A glutamate on an exposed strand, close to a neighbouring strand bearing two consecutive glycines, marked the site studied on a DUF3237 domain-containing protein from Sphingomonadales. The binder was a 118-residue nanobody. All structures and changes in binding described here were computed, and none was measured.

Target sequence: MTASSPAAPSAPHLTTVFSAMIEVGAPIELGVIDGGRERFIPILGGTISGPRLTGIVLCAGGDWQTVRTDGRTELLARYFLKAADGTVIAIENPGMRVAVPEVIDRMALGEEVAAAQYYSGGSPRFRVTDGPHDWLRKRVFMARGVRRPDSLTIEFYTID

Starting nanobody: QVQLQESGGGLVQPGGSLRLSCAASGSVSSIRFIGWYRQVPGKERELVATIFRSGNLDFADSARGRFTISRGNAKNTVYLQMNNLKPEDTAVYYCWSVLRTVNSPQTWGQGTQVTVSS

Predicted starting complex, target first:
Amino acid sequence: MTASSPAAPSAPHLTTVFSAMIEVGAPIELGVIDGGRERFIPILGGTISGPRLTGIVLCAGGDWQTVRTDGRTELLARYFLKAADGTVIAIENPGMRVAVPEVIDRMALGEEVAAAQYYSGGSPRFRVTDGPHDWLRKRVFMARGVRRPDSLTIEFYTID
Amino acid sequence: QVQLQESGGGLVQPGGSLRLSCAASGSVSSIRFIGWYRQVPGKERELVATIFRSGNLDFADSARGRFTISRGNAKNTVYLQMNNLKPEDTAVYYCWSVLRTVNSPQTWGQGTQVTVSS
């Protein structure tokens, strides 16, 4: 019998690991700084559903945003999750929203805009103690958000 | 500080309906959201549906389109209307809530059994 060659790794794909529904507060406007409109969006809490994590989003932290004139909004969210077993998980989610400036302005004024009118992506990282959730420290993650005037739905994916 | 009591579980045939109720007492004005989890023996609890104080809703994919969640007029009672039930919906259903603080404690009821079998 001949030994077969080792199989090549299959092409990677994104696997949904959980989603979050997050309520957000009114923006705290910092104004134009170094050519960008800076603002902070407080996180008021939320829920998380599986398949690999369930729990809540804590009422803490928020999203530091810089709105650029070329249609980019640079995002840096830092906040906390609490798994159903009580474990607290810190998240840092740098990302980007991109749309034509008119769409960005409408979103900033509180209008609901169809998700197809903008790009949204993030690369979250997690900090969590050893235990049932430490797989969150051992993978590369991507995120995609759908923004509404007072809430945000984020899907989280890992590369497999 | 918040107590939750479920009711309305039982045995039902596939395709049937049940309405679960969750009565909240204590510091109910502090609830940020309230809803339902379910647990099949040997598996982790999974979210079914949530209603936020603001009126926002969140549903698991398995519940979307078949279940609805609502609050009573006094907002101390939350209802889960489950329609077109399937055997895979068999589980213990827990009412569940979270308060409006930074370290929001999770509060759970004792659970009510839903069994879907022919």

Numbering runs sequentially along each chain, not by an antibody scheme. The nanobody's CDR2 initially faced target Met21, Glu23 and Thr47, CDR1 lay over target Leu44, Gly46 and Thr47, and CDR3 reached target Ile56. Each variant was made from the running best and compared with it. Mutated residues always belong to the nanobody.

## Variant 1

In CDR2, Phe52 was changed to Ile and Asp58 to Ser. Phe52 had packed against target Met21, Glu23, Gly46 and Thr47, while Asp58 touched Met21 and hydrogen-bonded to Thr47. Predicted binding was greatly reduced. No reliable binding arrangement emerged, leaving the cause open.

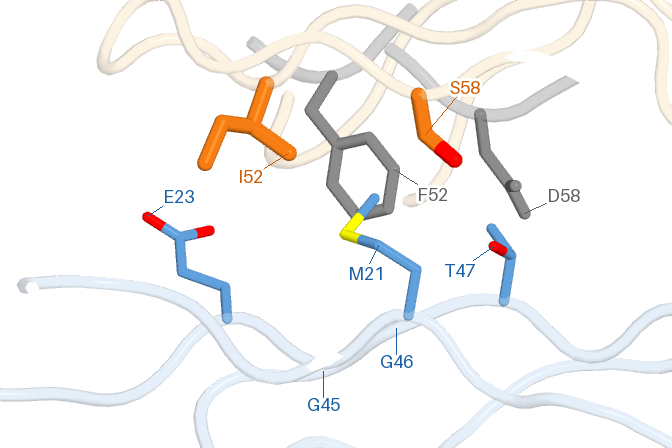
Phe52 to Ile and Asp58 to Ser near target Met21, Glu23 and Thr47, with old side chains gray, new ones orange and target residues blue. Throughout, dashed lines are the polar contacts of just the one model drawn; the text goes by what most predictions agree on, which may be fewer bonds.

## Variant 2

The mutations were Phe33 to Gln in CDR1 and Leu57 to Thr in CDR2. Phe33 had rested on target Gly46, Thr47 and Ile56, and Leu57 grazed Met21. Predicted binding was essentially unchanged, and the starting design was retained. Gln33 made only faint contact, but nanobody Arg32 exchanged its hold on target Leu44 for backbone hydrogen bonds to Gly46 and Val57, which may have compensated.

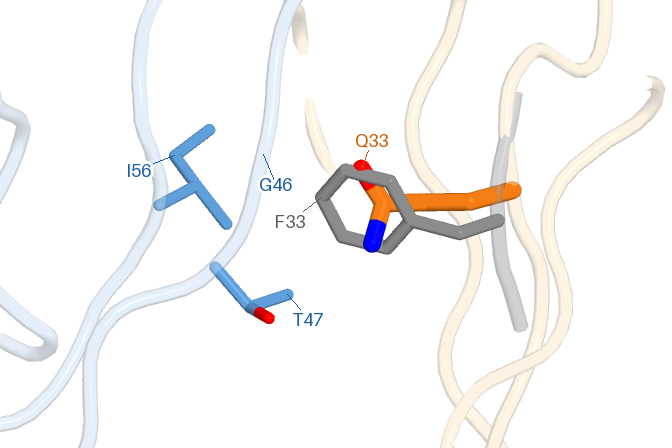
Phe33 to Gln beside target Gly46, Thr47 and Ile56.

## Variant 3

Phe52 to Ser was combined with Asp58 to Asn, again replacing the ring over target Met21 and Glu23 and the hydrogen-bond partner of Thr47. This variant came out far ahead in the prediction and became the running best. Ser52 hydrogen-bonded to target Glu23, and Asn58 to both the side chain and backbone of Thr47. Nanobody Phe33 left target Ile56 and gained Met21, Glu23 and Gly45, apparently occupying space that the other ring had vacated. Unlike aspartate, asparagine can also donate hydrogen bonds, although neither mutation was tested alone.

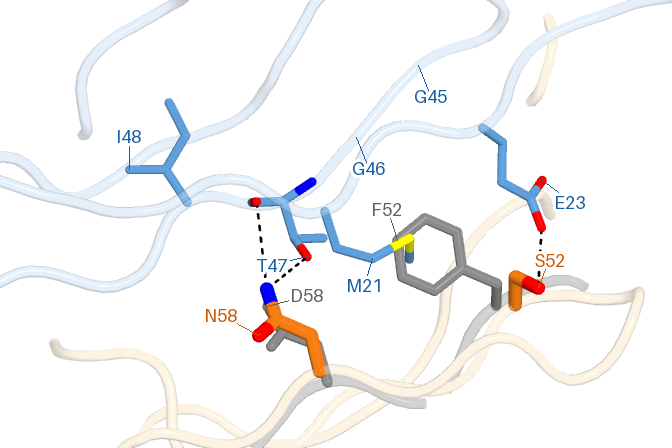
Phe52 to Ser and Asp58 to Asn near target Met21, Glu23 and Thr47.

## Variant 4

In CDR3, Asn103 to Asp altered a residue that brushed target Lys82, and Ser104 to Pro one that hydrogen-bonded to the backbone of target Cys59. The predicted effect was positive, and both were carried forward. Asp103 formed a salt bridge with Lys82, Pro104 packed against target Ile56, and nanobody Val102 made a backbone-to-backbone hydrogen bond with Cys59. Charge pairing and a stiffer loop may both have helped.

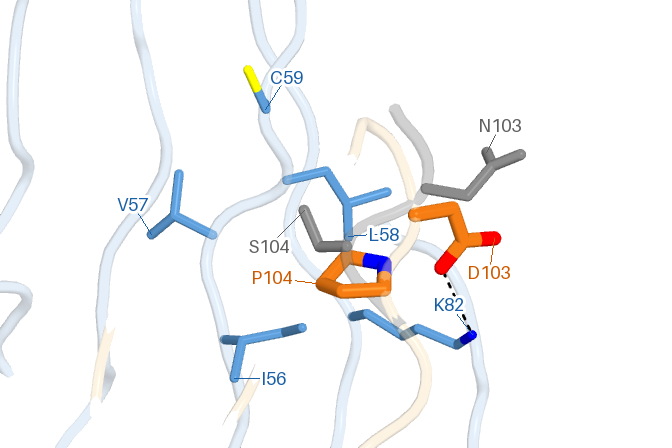
Asn103 to Asp and Ser104 to Pro near target Ile56, Cys59 and Lys82.

## Variant 5

This variant carried Phe33 to Glu, Trp96 to His and Pro104 to Asp. Phe33 had covered target Met21, Glu23 and Gly45 to Thr47, CDR3's Trp96 lay on Thr47 and Ile56, and Pro104 on Ile56. The combination was predicted to be strongly deleterious. The complex could not be modelled with confidence, plausibly because polar groups replaced three nonpolar contacts.

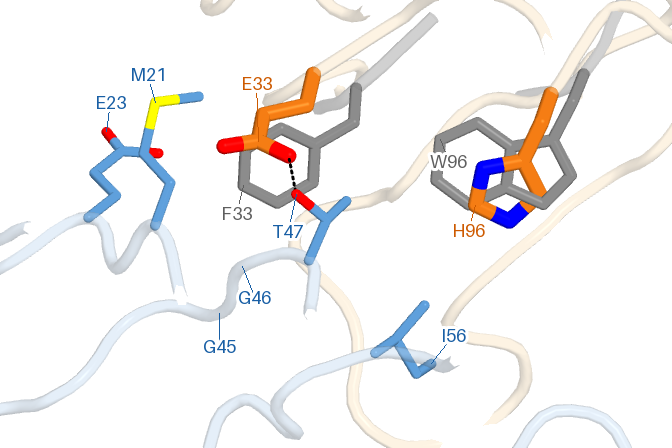
Phe33 to Glu and Trp96 to His near target Glu23, Thr47 and Ile56.

## Variant 6

Arg32 to Met was paired with Ser54 to Ala in CDR2. Arg32 had formed a salt bridge with target Glu23 and a hydrogen bond to the Leu44 backbone, whereas Ser54 only skimmed Glu23 and Asp150. The variant fell far behind in the prediction. Met32 still packed against Leu44 but made neither polar bond, a likely cost. Nanobody Asn56 also lost hydrogen bonds to target Asp150 and Ser151.

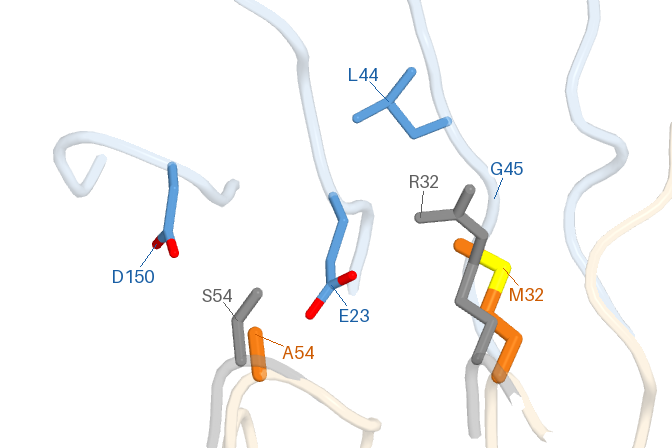
Arg32 to Met and Ser54 to Ala near target Glu23, Leu44 and Asp150.

## Variant 7

Ser52 to Asp replaced a hydrogen-bond partner of target Glu23, and Thr101 to Pro a CDR3 residue in slight contact with target Cys59. The predicted effect was strongly negative. No dependable placement was found. Repulsion between Asp52 and Glu23 was one possible cause, and a distorted CDR3 another.

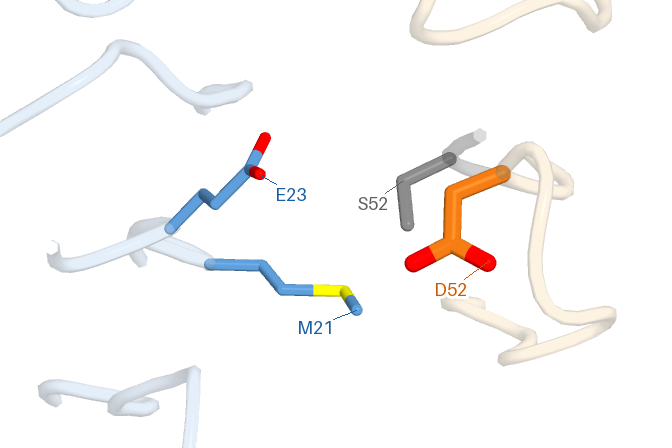
Ser52 to Asp beside target Met21 and Glu23.

## Variant 8

The mutations were Ser52 to Gly, Val102 to Glu and Pro104 to Ile, at residues contacting target Glu23, Cys59 and Ile56, respectively. Predicted binding dropped sharply. The binding geometry was uncertain, although losing both the serine hydroxyl and the proline's rigidity could have contributed.

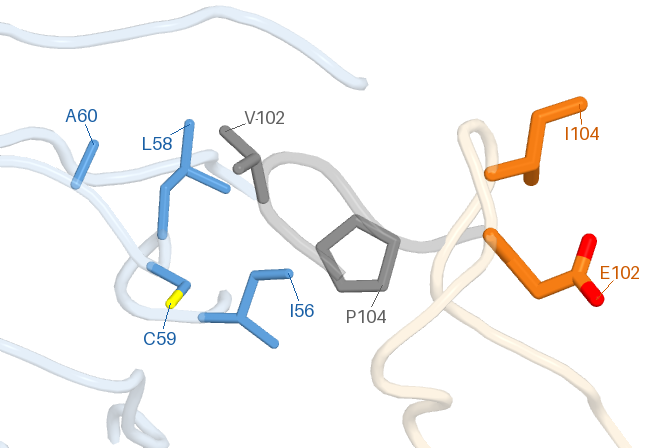
Val102 to Glu and Pro104 to Ile, laid onto the earlier design's pose near target Ile56, Leu58, Cys59 and Ala60.

## Variant 9

Val102 to Leu and Asp103 to Ser changed the residues bonded to the target's Cys59 backbone and Lys82. Together they were predicted to be highly deleterious. Leu102 packed against target Ala60 without the backbone bond, and Ser103 had no stable partner. The new packing apparently could not replace two polar anchors.

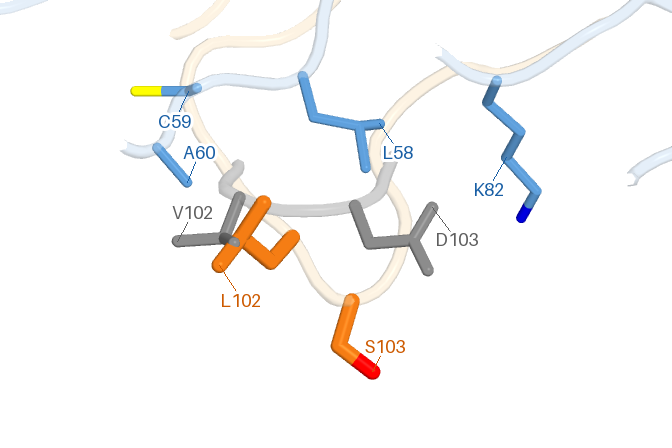
Val102 to Leu and Asp103 to Ser near target Cys59, Ala60 and Lys82.

## Variant 10

Asn56 to Lys in CDR2 was combined with Asp103 to Asn. Asn56 had touched target Met21 and hydrogen-bonded to Glu23, Asp150 and Ser151, while Asp103 paired with Lys82. Predicted binding was much reduced. Lys56 formed a salt bridge with Asp150 but gave up the other polar partners, and Asn103 held Lys82 by a hydrogen bond instead of a salt bridge. Either exchange could have been costly.

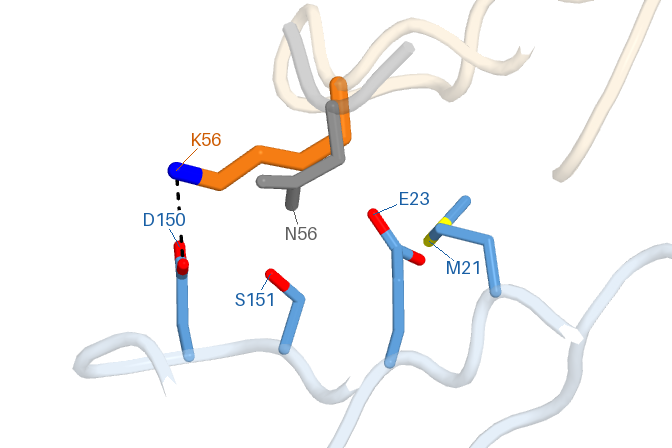
Asn56 to Lys near target Met21, Glu23, Asp150 and Ser151.

## Variant 11

Ser52 to Asp, at the contact with target Glu23, was this time joined by Pro104 to Ala, at the contact with target Ile56. The variant trailed the running best by a wide margin in the prediction. As in variant 7, no credible complex resulted, consistent with like charges repelling at Glu23, though Asp52 was never isolated.

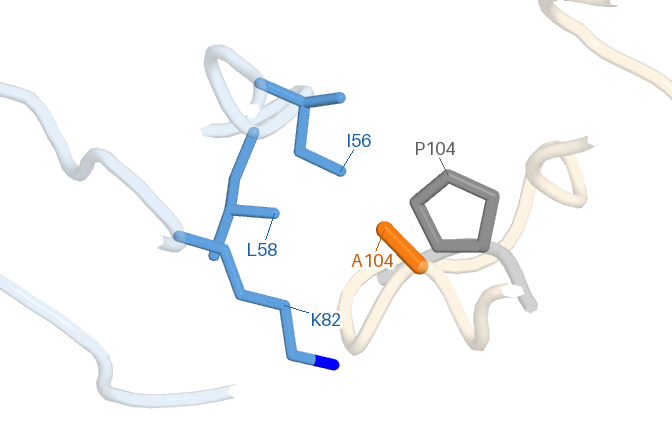
Pro104 to Ala near target Ile56, Leu58 and Lys82.

## Variant 12

The mutations were Ser54 to Lys, Leu99 to Pro and Thr101 to Ser. Ser54 had lightly touched target Glu23 and Asp150, Leu99 in CDR3 had no lasting contact, and Thr101 grazed Cys59. Predicted binding was improved, making this the running best. The new residues made faint contacts at most, and framework Leu47 regained packing against target Ser49. The contacts did not clearly explain the gain, but a positive charge near Glu23 and Asp150, or a more rigid CDR3, may have contributed.

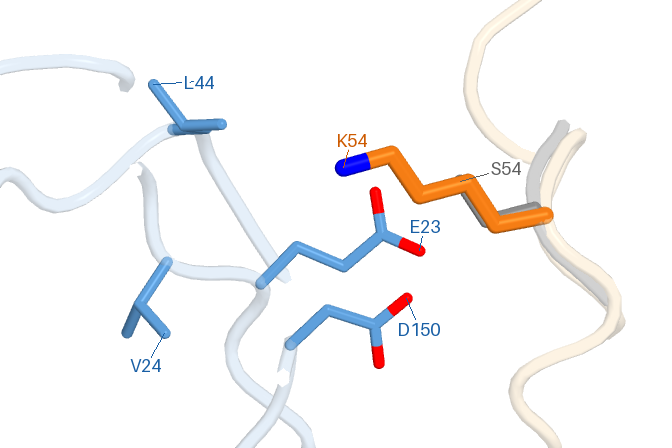
Ser54 to Lys near target Glu23, Val24, Leu44 and Asp150.

## Variant 13

Phe33 to Tyr, Lys54 to Ser and Gln106 to Leu were introduced together. Phe33 had spanned target Met21, Glu23 and Gly45 to Thr47, Lys54 lay loosely near Glu23 and Asp150, and Gln106 in CDR3 had no steady partner. The predicted effect was large and negative. Tyr33 hydrogen-bonded to target Glu23 and the Gly46 backbone, and Leu106 packed against Lys82 and Ala84. However, nanobody Ser52 and Thr50 lost their bonds to target Glu23 and Thr47, suggesting that the added hydroxyl disturbed CDR2.

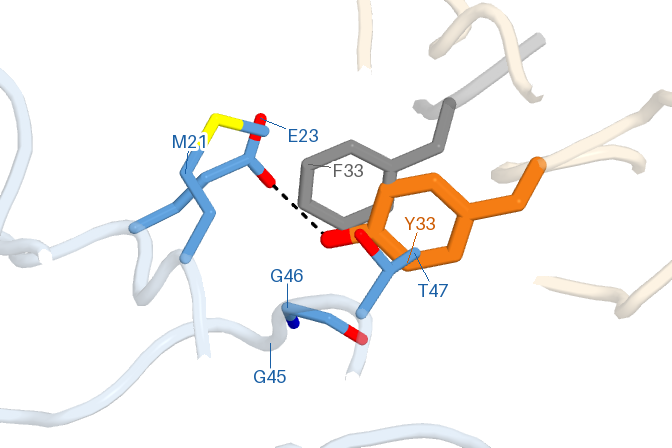
Phe33 to Tyr near target Met21, Glu23, Gly46 and Thr47.

## Variant 14

Arg32 to Tyr and Phe33 to Tyr altered the CDR1 residues holding target Glu23 and Leu44 and covering the glycine pair. The variant came out behind in the prediction. Both tyrosines hydrogen-bonded to Glu23, and nanobody Arg100 took over the salt bridge and the Leu44 backbone bond, perhaps limiting the loss. Bonds to target Asp150, Ser151 and Cys59 disappeared.

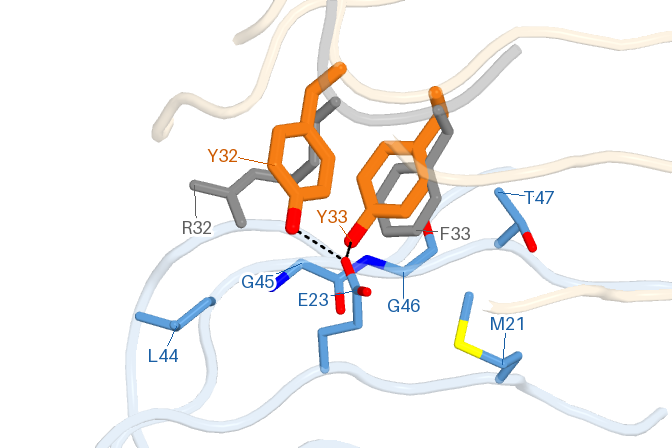
Arg32 to Tyr and Phe33 to Tyr near target Glu23, Leu44, Gly45 and Gly46.

## Variant 15

Pro104 to Gln replaced a residue resting on target Ile56, and Gln106 to Met one without a stable contact. Predicted binding was severely reduced. Gln104 found no partner and Met106 reached Ile56 instead, but the Cys59 backbone bond and Lys82 salt bridge were lost. The proline had probably helped position its neighbours.

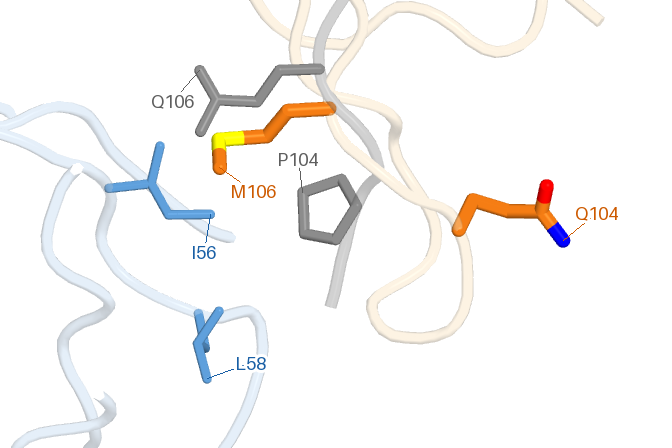
Pro104 to Gln and Gln106 to Met near target Ile56 and Leu58.

## Variant 16

Phe33 to Thr was paired with Leu57 to Met. Phe33 had covered the target's glycine pair and nearby side chains, while Leu57 grazed target Met21. The pair was predicted to be strongly deleterious. Met57 remained peripheral, and Thr33 only brushed target Thr47. Replacing this ring had been tolerated in variant 2, perhaps because Phe52 then still covered the patch.

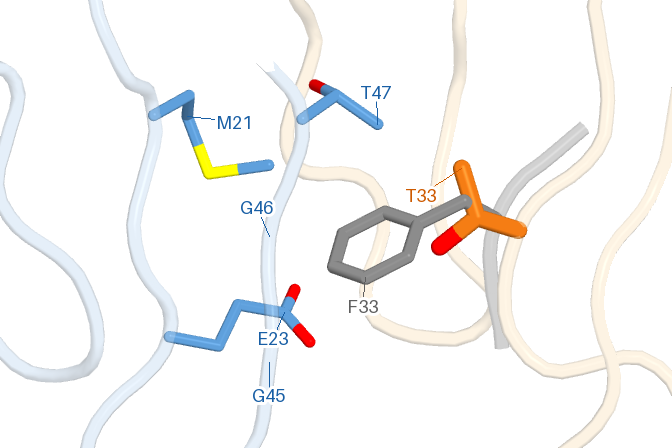
Phe33 to Thr near target Met21, Glu23, Gly45, Gly46 and Thr47.

## Variant 17

Ser52 to Phe and Val102 to Ile changed residues hydrogen-bonded to target Glu23 and Cys59. The variant finished far behind in the prediction. Ile102 kept the backbone bond. Phe52 resumed its original packing, and nanobody Phe33 retreated from target Met21, Glu23 and Gly45 to Ile56. This reversal of variant 3 suggested that the rings competed for one surface.

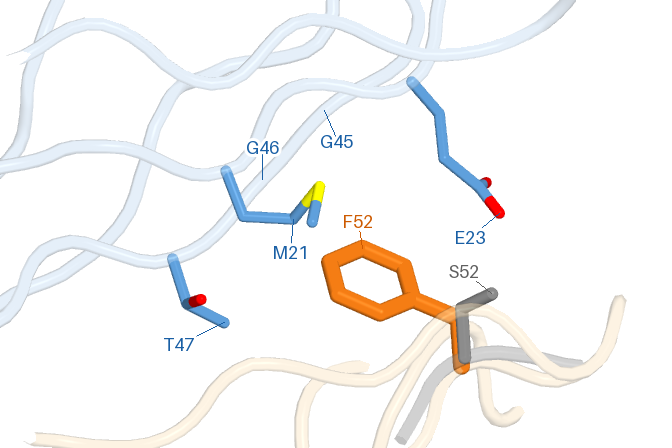
Ser52 to Phe near target Met21, Glu23, Gly46 and Thr47.

## Variant 18

Asn56 to Met was combined with Val102 to Phe. Asn56 had hydrogen-bonded to target Glu23, Asp150 and Ser151, and Val102 to the Cys59 backbone. The predicted effect was strongly negative. Phe102 preserved its bond and added packing against target Ala60. Met56 lay against the same polar residues without hydrogen-bonding to them, the likelier source of the loss.

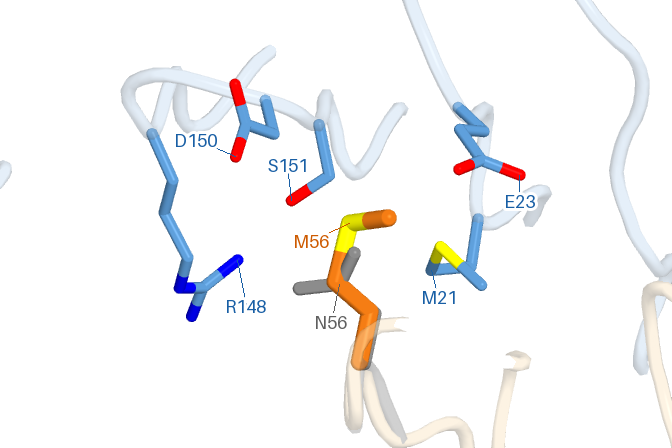
Asn56 to Met near target Met21, Glu23, Asp150 and Ser151.

## Final design and requirements of the site

Variant 12 was the best overall, with a confidently modelled interface and predicted binding far above that of the start. It carried Phe52 to Ser, Ser54 to Lys, Asp58 to Asn, Leu99 to Pro, Thr101 to Ser, Asn103 to Asp and Ser104 to Pro.

Final nanobody: QVQLQESGGGLVQPGGSLRLSCAASGSVSSIRFIGWYRQVPGKERELVATISRKGNLNFADSARGRFTISRGNAKNTVYLQMNNLKPEDTAVYYCWSVPRSVDPPQTWGQGTQVTVSS

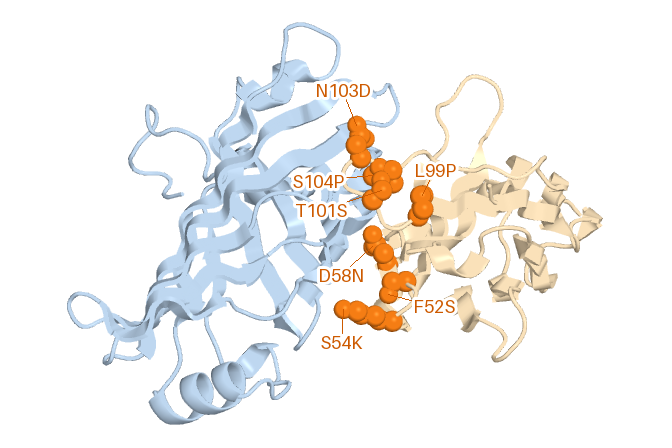
The final complex, with the target pale blue, the nanobody pale orange and side chains that differ from the start as orange spheres.

Because mutations were always tested in combination, preferences at single positions remained inferences. The predictions favored surrounding target Glu23 with a positive charge and neutral hydrogen-bond donors: nanobody Arg32, the small Ser52, and Asn56, which also reached target Asp150 and Ser151. The target's Gly45 and Gly46, lacking side chains, suited one flat nonpolar ring, nanobody Phe33. Target Thr47 accepted hydrogen bonds from nanobody Thr50 and Asn58. In CDR3, the predictions favored nonpolar Trp96 and rigid Pro104 on target Ile56, a backbone bond from position 102 to target Cys59, and an acidic residue at 103 facing target Lys82.

They disfavored an acidic or bulky residue at nanobody position 52, tyrosine at 33, loss of the ring at 33 once position 52 was small, and long side chains at 56. Added nonpolar packing was not predicted to make up for losing the polar bonds to the target's Glu23, Cys59 or Lys82.